The target is a four-helix bundle protein.

Target sequence: MKNEVGMINTVADRVAADEAHATAHDRKLNREVSRQKAETEDAEWKRISKIPESSSDLIVITKVKKLGAYVIAATEKSPAKYRGVFVNRMQNYCLDALQDMLNANFIRPADAENRRLRAQYQTDALIKLKMLAYVAMVAQNAGCILLRQYKQISLQIGETVNLLSAWKKSDEEKWKRTQEV

Starting minibinder sequence: DDDLKKERIDEFLEILKEQKKKSSNKEFYDAAEKSLEKFKKGEKLDIKELHKKADDEQPNLIMGIYINVI

Co-folded model of the target and the binder:
């Protein structure tokens, strides 16, 4: 089994980056900039959260839309050298996961083939969210996004994955009942 | 598949137990272990509780759960 804990044990790299950027004054300034950005992003989330749920039957689709909006906002001012390797990848994983979920939701599970295709799109979305998690971790370690932004992305990935996994499991339980005959 | 998932969870739990010994934030590791035991039994991960107890270094462990366990 792959040892992803080795990536987690790069604490020394993150501490070194913090020390390179931090004096007491610089830390205070960085926190104030982060607070202002968080207030702006909170106002945007409040606006998005008023989208009528009747336009979507699934909360997971709302969550991945919010995640994508946050990732786009969080990477807005990332240094240009990170655009191809981190920024575009993170944004595209969000939008592609959204596309997969829309495809899954569009497919009516009327026969076994459609049920299989629908489940495949749900799995494809999950893989893209895992890729987002990995790229966001490396991006934060490199300085592309702030620690606070990384924490928020981690929270929203977890919430989205919980709902996606529940959706897939609910479908599988329904289909097991119908397949038994 | 269910056996494979349980095996991945058990492997990650051993990593958490080892890292807990070196950490000053034992509360996070206790919460993560408890959450993974519940997940092993079919319950959802408590994402908010994990993030509430994390400090600056534990988000990588949470991401590791997403990548390797889920």
């Amino acid at each position: 089994m792959k040892n992803e804990v080795g990536m987690i044990n790069t604490v020394a790299d993150r501490v070194a980056a913090d020390e390179a950027h931090a004096t007491a004054h610089d830390r205070k300034l960085n926190r104030e900039v982060s607070r202002q950005k968080a207030e702006t992003e909170d106002a945007e989330w409040k606006r998005i959260s008023k989208i009528p749920e009747s336009s979507s039957d699934l909360i997971v689709i709302t969550k991945v839309k919010k995640l994508g909006a946050y990732v786009i906002a969080a990477t807005e001012k990332s240094p240009a050298k990170y655009r191809g390797v981190f920024v575009n990848r993170m944004q595209n994983y969000c939008l592609d996961a959204l596309q997969d979920m829309l495809n899954a939701n569009f497919i009516r599970p009327a026969d076994a083939e459609n049920r299989r295709l629908r489940a495949q799109y749900q799995t494809d979305a999950l893989i893209k969210l895992k890729m987002l998690a990995y790229v966001a971790m490396v991006a934060q370690n490199a300085g592309c996004i702030l620690l606070r932004q990384y924490k928020q992305i981690s929270l929203q990935i977890g919430e989205t994955v919980n709902l996606l996994s529940a959706w897939k499991k609910s479908d599988e339980e329904k289909w097991k009942r119908t397949q038994e005959v | 598949d269910d056996d494979l998932k349980k095996e991945r969870i058990d492997e990650f739990l051993e990593i958490l137990k080892e890292q807990k010994k070196k950490s000053s934030n034992k509360e996070f590791y206790d919460a993560a272990e408890k959450s993974l035991e519940k997940f092993k039994k079919g319950e959802k991960l408590d994402i908010k509780e994990l993030h509430k107890k994390a400090d600056d270094e534990q988000p990588n462990l949470i991401m590791g759960i997403y990548i390797n366990v889920i």

All structures here, and the effects of all sequence changes, are computed predictions rather than measurements.

Q: Is changing the binder's Glu11 to Asp and Asp56 to Arg a gain or a loss for binding?

A: A predicted loss, so the starting design remains the baseline, the best so far, on which each step builds. The binder's loop residue Asp56 rests against target Leu147 and forms a salt bridge with target Lys151. Arginine keeps the leucine contact, but its positive charge cannot pair with lysine. That may explain the loss, although the replacement at position 11, which has no steady target contact, is not tested separately.

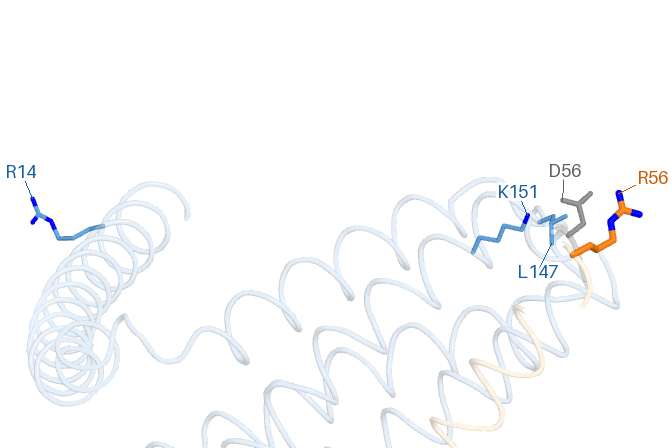
Asp56 to Arg, with the old side chain gray, the new one orange, and target Arg14, Leu147 and Lys151 blue. Each close-up shows one of several predicted models, with close polar atoms joined by dashes; the text follows the consensus of the predictions, so the two can differ.

Q: Would Lys44 to Phe be a setback for this binder?

A: No, it is a large predicted advance and becomes the baseline. In this binder loop, lysine only grazes target Asn162 and Ala166, whereas phenylalanine lies against both and against Ser165. A flat, rigid ring probably covers these small helix residues better than a flexible, charged chain. Binder Ile70 also gains a contact with target Leu126.

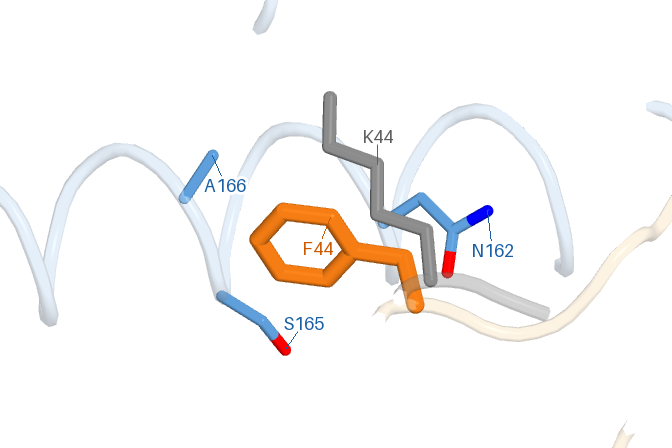
Lys44 to Phe, with target Asn162, Ser165 and Ala166.

Q: Would you expect Lys48 to Trp to loosen this binder's hold?

A: Yes, the modelled hold loosens greatly, and Lys48 stays. This lysine, in the binder's third helix, just brushes target Leu155 and Glu159. With tryptophan, the binder cannot be placed reliably on the target. The ring may be too bulky here, or a positive charge near the glutamate may help, but such light contacts do not settle the cause.

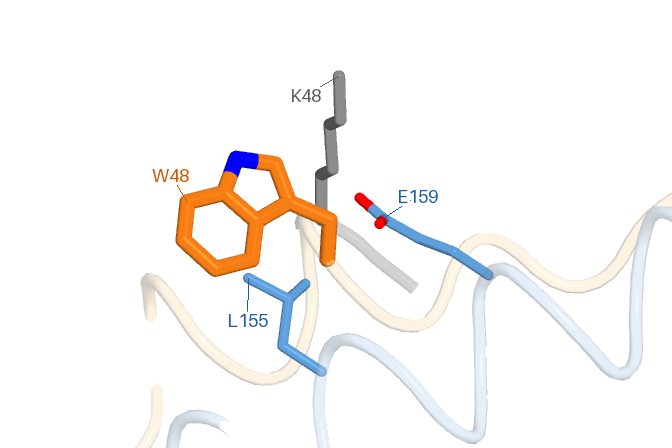
Lys48 to Trp, laid onto the earlier design's pose, with target Leu155 and Glu159.

Q: What is the binding outcome of changing the binder's His51 to Asn?

A: A large predicted reduction, so histidine is kept. From the third helix, His51 nestles against target Ser154 and Leu155, hydrogen bonding to the serine and to the leucine's backbone. The variant has no dependable bound arrangement. Asparagine can also form hydrogen bonds, so the ring's reach and shape probably matter as well as its polarity.

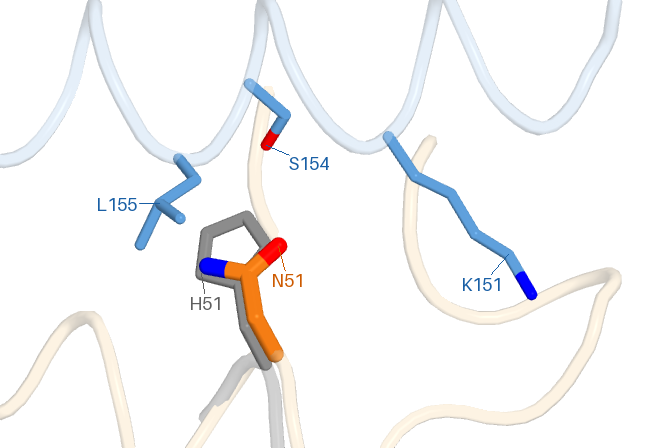
His51 to Asn, with target Lys151, Ser154 and Leu155.

Q: Does the binder gain or lose from Asp56 to Gly together with Ile70 to Leu?

A: It loses heavily in the prediction, and neither is kept. Glycine gives up the contacts with target Leu147 and Lys151 and may make the loop floppier. At the binder's tip, leucine still touches target Val161 but loses Leu126 and a backbone hydrogen bond to Lys130. Binder Tyr66 also loses its contact with target Ala133 and its bond to the Gly158 backbone. The blame cannot be divided between the replacements.

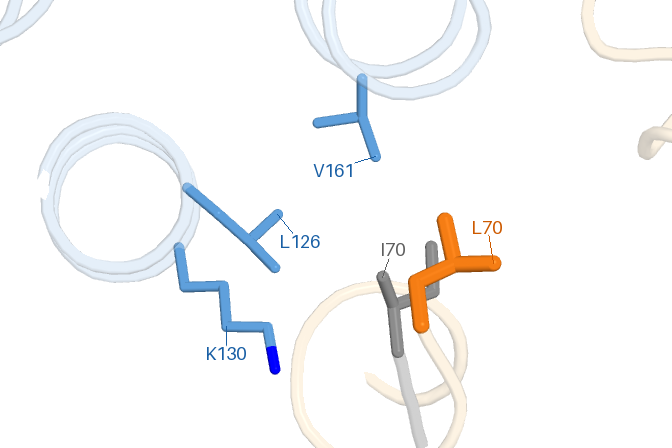
Ile70 to Leu, with target Leu126, Lys130 and Val161.

Q: Would His51 to Trp with Pro59 to Trp set this binder back?

A: Yes, predicted binding worsens sharply, and the baseline stands. Pro59, in the binder's fourth helix, fits against target Tyr150 and Lys151, while His51 bonds to target Ser154 and Leu155. With two tryptophans, no trustworthy placement emerges. Crowding along this target helix is plausible, and either ring could be responsible.

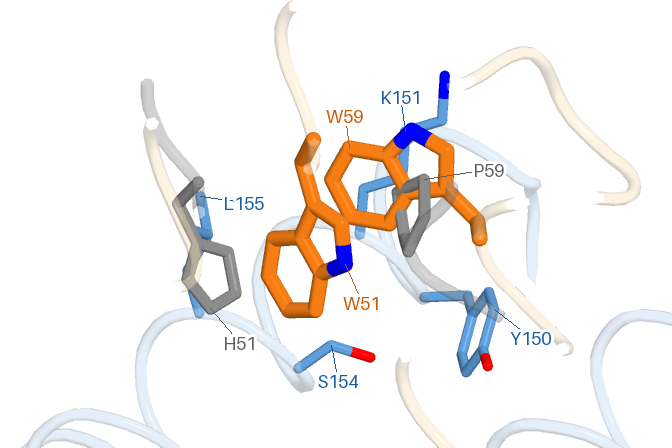
Pro59 to Trp and His51 to Trp, with target Tyr150, Lys151, Ser154 and Leu155.

Q: Should Phe44 to Trp and Ile67 to Trp loosen the binder's grip?

A: Yes, the computed grip is far weaker, and both are discarded. Trp44 touches the same target residues as phenylalanine. In the fourth helix, Ile67 sits on target Ala133 and Tyr134; tryptophan keeps Tyr134 but leaves Ala133 for Lys130 and Met131. Binder Asn60 and Met63 lose their contacts with target Tyr150, although other contacts form. The bulk at 67 may disturb the helix's seating, but its effect is not isolated.

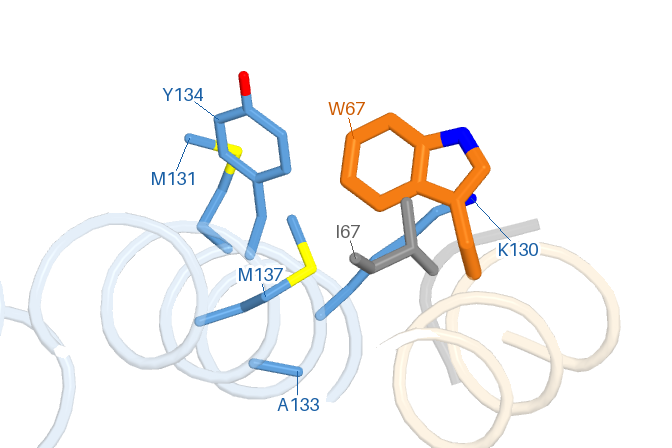
Ile67 to Trp, with target Lys130, Met131, Ala133, Tyr134 and Met137.

Q: What happens to binding on changing the binder's Asn60 to Ser and Tyr66 to Lys?

A: It is predicted to fall steeply, so the baseline is unchanged. Both lie in the fourth helix. Asn60 touches target Met137 and hydrogen bonds to Tyr150, while Tyr66 covers target Ala133, Ser154, Ile157 and Gly158 and bonds to the backbone there. Neither new residue makes steady contact, and the binder sits differently. Serine may be too short, and lysine seems ill suited to an uncharged patch.

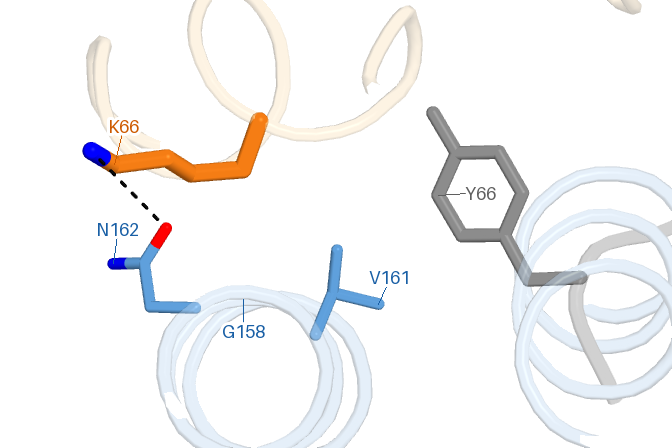
Tyr66 to Lys, with the old binder laid onto the new pose, beside target Gly158, Val161 and Asn162.

Q: In your view, is the binder's Asn68 to His with Ile70 to Val a gain or a loss?

A: A predicted gain, and both join Phe44 in the baseline. Position 68, in the fourth helix, has no steady target contact before or after. The smaller Val70 keeps target Val161 but gives up Leu126 and the backbone bond to Lys130, while binder Met63 gains target Ile153. The helix may settle a little better, though the contacts do not clearly explain the gain. Leu70 loses the same contacts in the earlier step, so their loss alone seems tolerable.

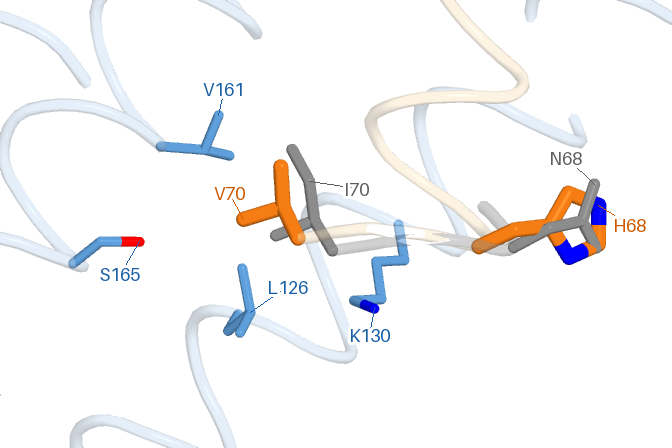
Ile70 to Val and Asn68 to His, with target Leu126, Lys130, Val161 and Ser165.

Q: Would Ile47 to Val move this binder backward?

A: No, predicted binding more or less stands still, and Ile47 stays. Both side chains reach from the third helix to target Leu155 and Gly158, suggesting that isoleucine's extra carbon is dispensable. Elsewhere, binder Phe44 picks up target Leu163, and binder Met63 lets go of target Ile153.

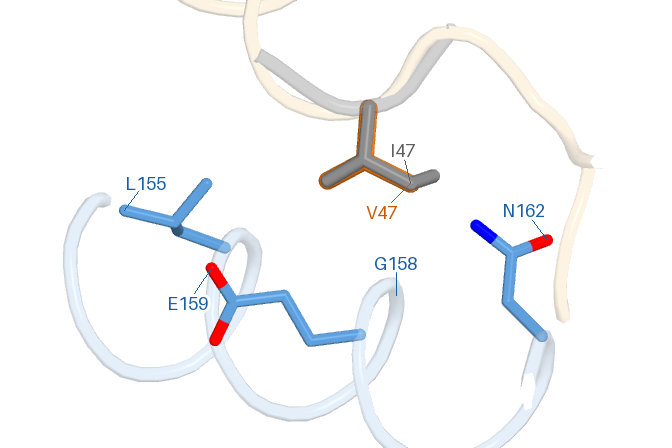
Ile47 to Val, with target Leu155, Gly158, Glu159 and Asn162.

Q: Would you expect Ile15 to Phe plus Ile47 to Val to weaken the binder's hold?

A: No, the modelled hold is about the same, and neither is adopted. Position 15, in the first helix, makes no lasting target contact with either side chain. Val47 again preserves the contacts with target Leu155 and Gly158, and binder Phe44 again reaches target Leu163.

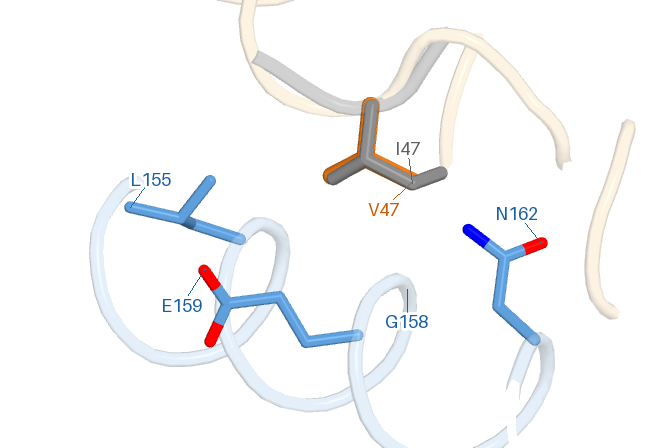
Ile47 to Val in this paired variant, with target Leu155, Gly158, Glu159 and Asn162.

Q: How does binding respond to the binder's Ile47 to Val combined with Asn60 to His?

A: No meaningful shift is predicted, so the baseline remains. Valine keeps its usual partners. His60 retains the contact with target Met137 and the hydrogen bond to Tyr150, and also leans on that tyrosine and bonds to target Asn141. Binder Tyr66 adds a backbone bond to target Lys130. Extra contacts do not necessarily make a better design.

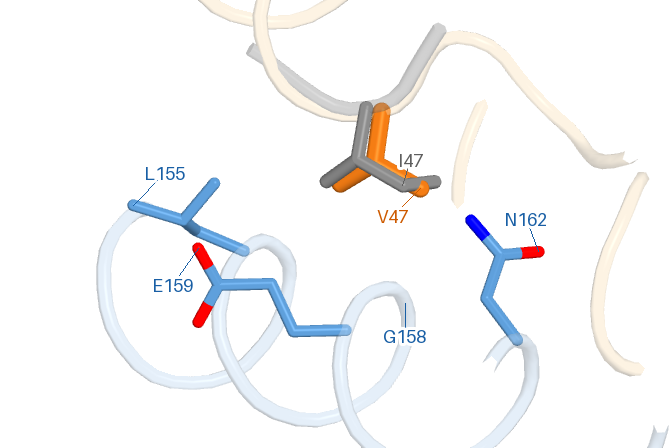
Ile47 to Val, shown beside target Leu155, Gly158, Glu159 and Asn162.

Q: Would you call the binder's Ile62 to Val with Ile67 to Asn a gain or a loss?

A: A large predicted loss, and both isoleucines stay. In the fourth helix, Ile62 only skims target Ser154, whereas Ile67 lies on target Ala133 and Tyr134 and bonds through its backbone to Lys130. The variant finds no convincing position on the target. A polar amide probably suits that hydrophobic patch poorly, though shortening residue 62 may contribute.

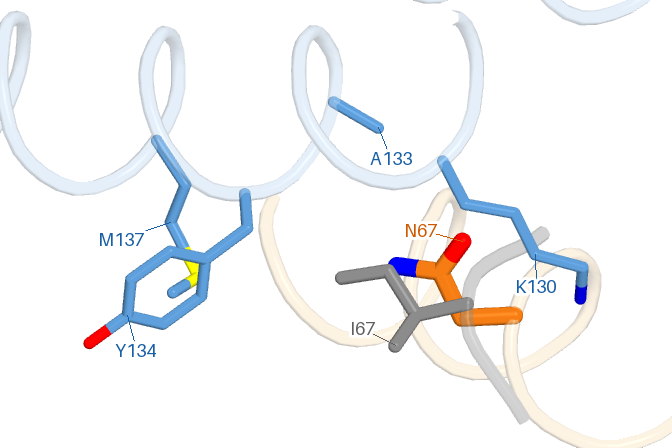
Ile67 to Asn, with target Lys130, Ala133, Tyr134 and Met137.

Q: Would His51 to Asn alongside Asn60 to Ile be a setback for the binder?

A: Yes, computed binding is much worse, and the pair is dropped. Asn51 still touches target Leu155 but loses histidine's hydrogen bonds and its contact with Ser154. Ile60 touches target Met137, but its side chain cannot hydrogen bond to Tyr150. The binder shifts, and its Met63 leaves target Ile153. His51 to Asn is damaging alone on an earlier baseline, so it may be enough to explain this result.

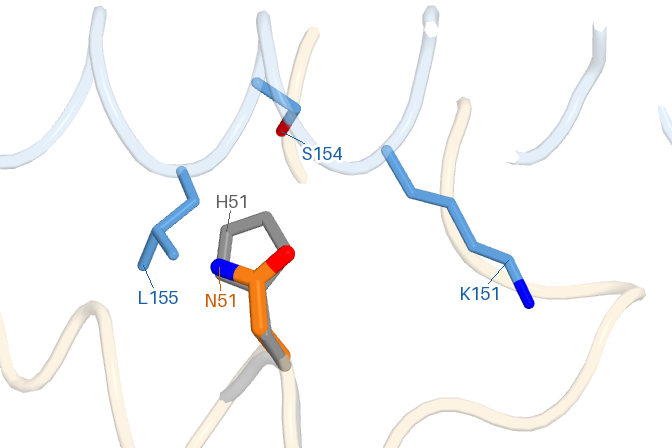
His51 to Asn, with the old binder laid onto the new pose, beside target Lys151, Ser154 and Leu155.

Q: Are Asn60 to Asp and Tyr66 to His likely to loosen the binder's hold?

A: Yes, the predicted hold is far looser, and neither is carried forward. The binder adopts a different pose, in which neither position steadily touches the target. Histidine may be too short to reproduce tyrosine's fit against target Ser154, Ile157 and Gly158, while aspartate would bring a charge beside target Met137 and Tyr150. Their effects cannot be separated here.

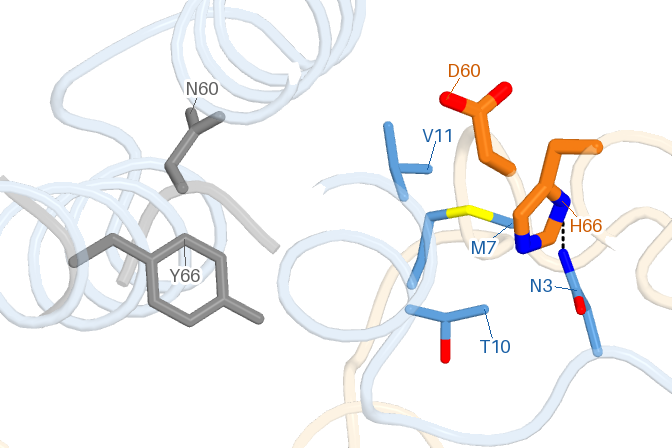
Tyr66 to His and Asn60 to Asp, with the old binder laid onto the new pose, beside target Asn3, Met7, Thr10 and Val11.

Q: What is the binding outcome of the binder's Leu45 to Lys?

A: A large predicted reduction, so leucine stays. This loop residue hydrogen bonds through its backbone to target Asn162, and the variant's placement is uncertain. Lysine has the same backbone, so that contact does not explain the result. Perhaps leucine helps hold the loop, and neighbouring Phe44, in shape.

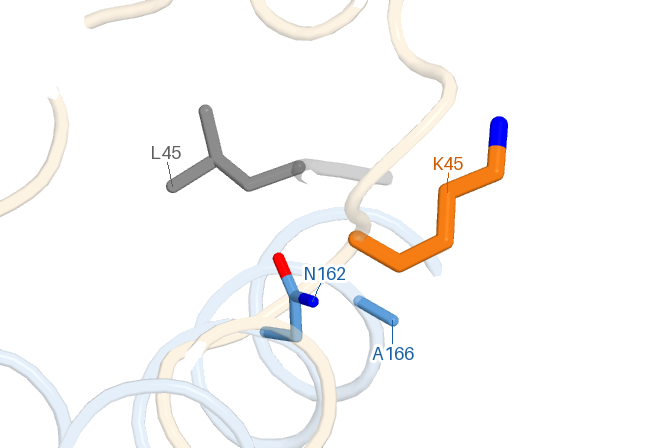
Leu45 to Lys, laid onto the earlier design's pose, with target Asn162 and Ala166.

Q: Is the binder's Ile9 to Thr with Leu61 to Ile a gain or a loss?

A: A predicted gain, and both enter the baseline. Neither position 9, in the first helix, nor 61, in the fourth, steadily contacts the target before or after. Elsewhere, binder Tyr66 gains a backbone bond to target Lys130, and binder Val70 reaches target Leu126. The benefit is presumably indirect, perhaps through how the binder's helices sit together, and neither replacement can be credited alone.

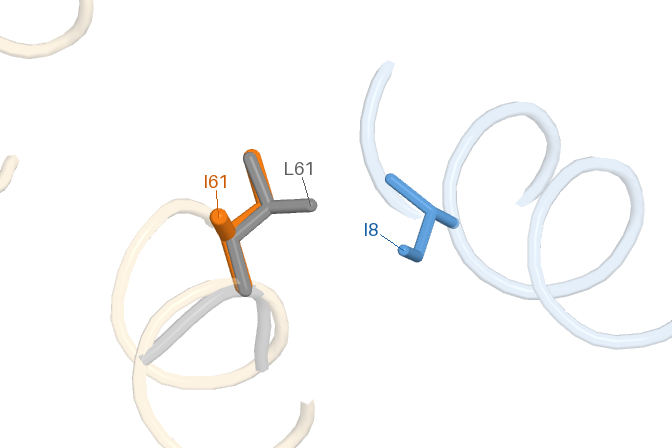
Leu61 to Ile, with the old binder laid onto the new pose, beside target Ile8.

Q: Would Phe39 to Tyr with Asn60 to His take the binder backward?

A: No, predicted binding stays about level, and the baseline is retained. Position 39, in the second helix, has no steady target contact with either ring. The binder shifts, and His60 trades target Met137 for Val15, rests on Tyr150, and hydrogen bonds to Asn141 and Tyr150. Histidine again appears tolerated without clear benefit.

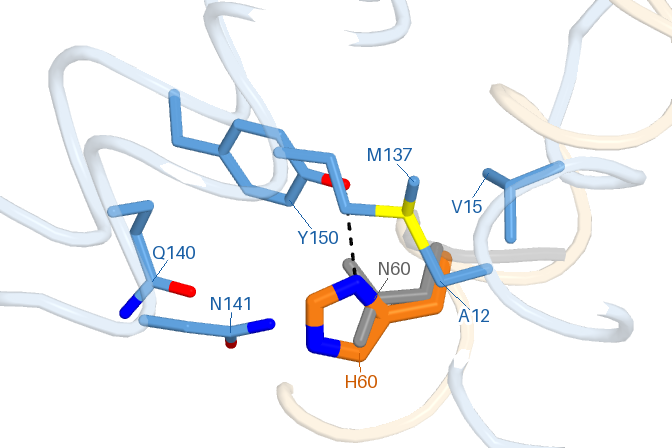
Asn60 to His, with the old binder laid onto the new pose, beside target Ala12, Val15, Met137, Gln140, Asn141 and Tyr150.

Q: Which design comes out best overall?

A: The one carrying Ile9 to Thr, Lys44 to Phe, Leu61 to Ile, Asn68 to His and Ile70 to Val. Its predicted binding is far better than the starting design's, and its interface is modelled with confidence.

Final sequence: DDDLKKERTDEFLEILKEQKKKSSNKEFYDAAEKSLEKFKKGEFLDIKELHKKADDEQPNIIMGIYIHVV

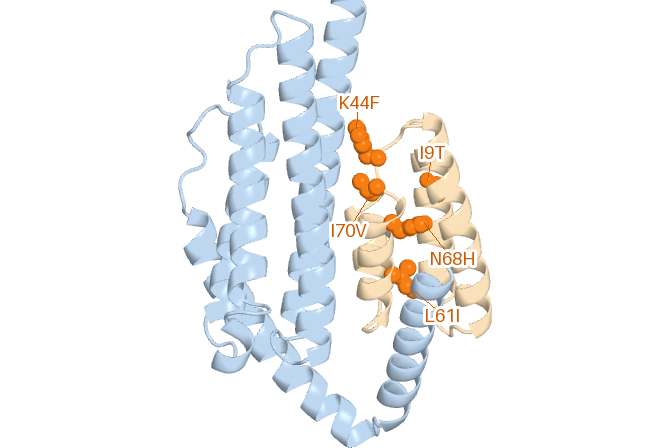
The final complex, with the target pale blue, the binder pale orange, and side chains that differ from the start as orange spheres.

Q: What does this target want from a binder?

A: The predictions favor hydrophobic packing supported by well-placed hydrogen bonds. The clearest single improvement is binder Phe44, over target Asn162, Ser165 and Ala166. In the binder's third helix, they favor histidine at 51 for target Ser154 and Leu155, and isoleucine or valine at 47.

In the fourth helix, the favored design puts compact Pro59 and a neutral hydrogen-bonding residue at 60 against target Tyr150, with asparagine or histidine serving at 60. Binder Met63, never varied, and Tyr66 cover the patch around target Ala133, Ser154 and Ile157. Binder Ile67 meets target Ala133 and Tyr134, and the terminal Val70 meets target Leu126 and Val161.

The predictions disfavor lysine at binder position 45, tryptophan at 48 and asparagine at 51. Less certainly, because the replacements come in pairs, they also argue against arginine or glycine for Asp56, tryptophan at 51, 59 or 67, asparagine at 67, and lysine or histidine in place of Tyr66.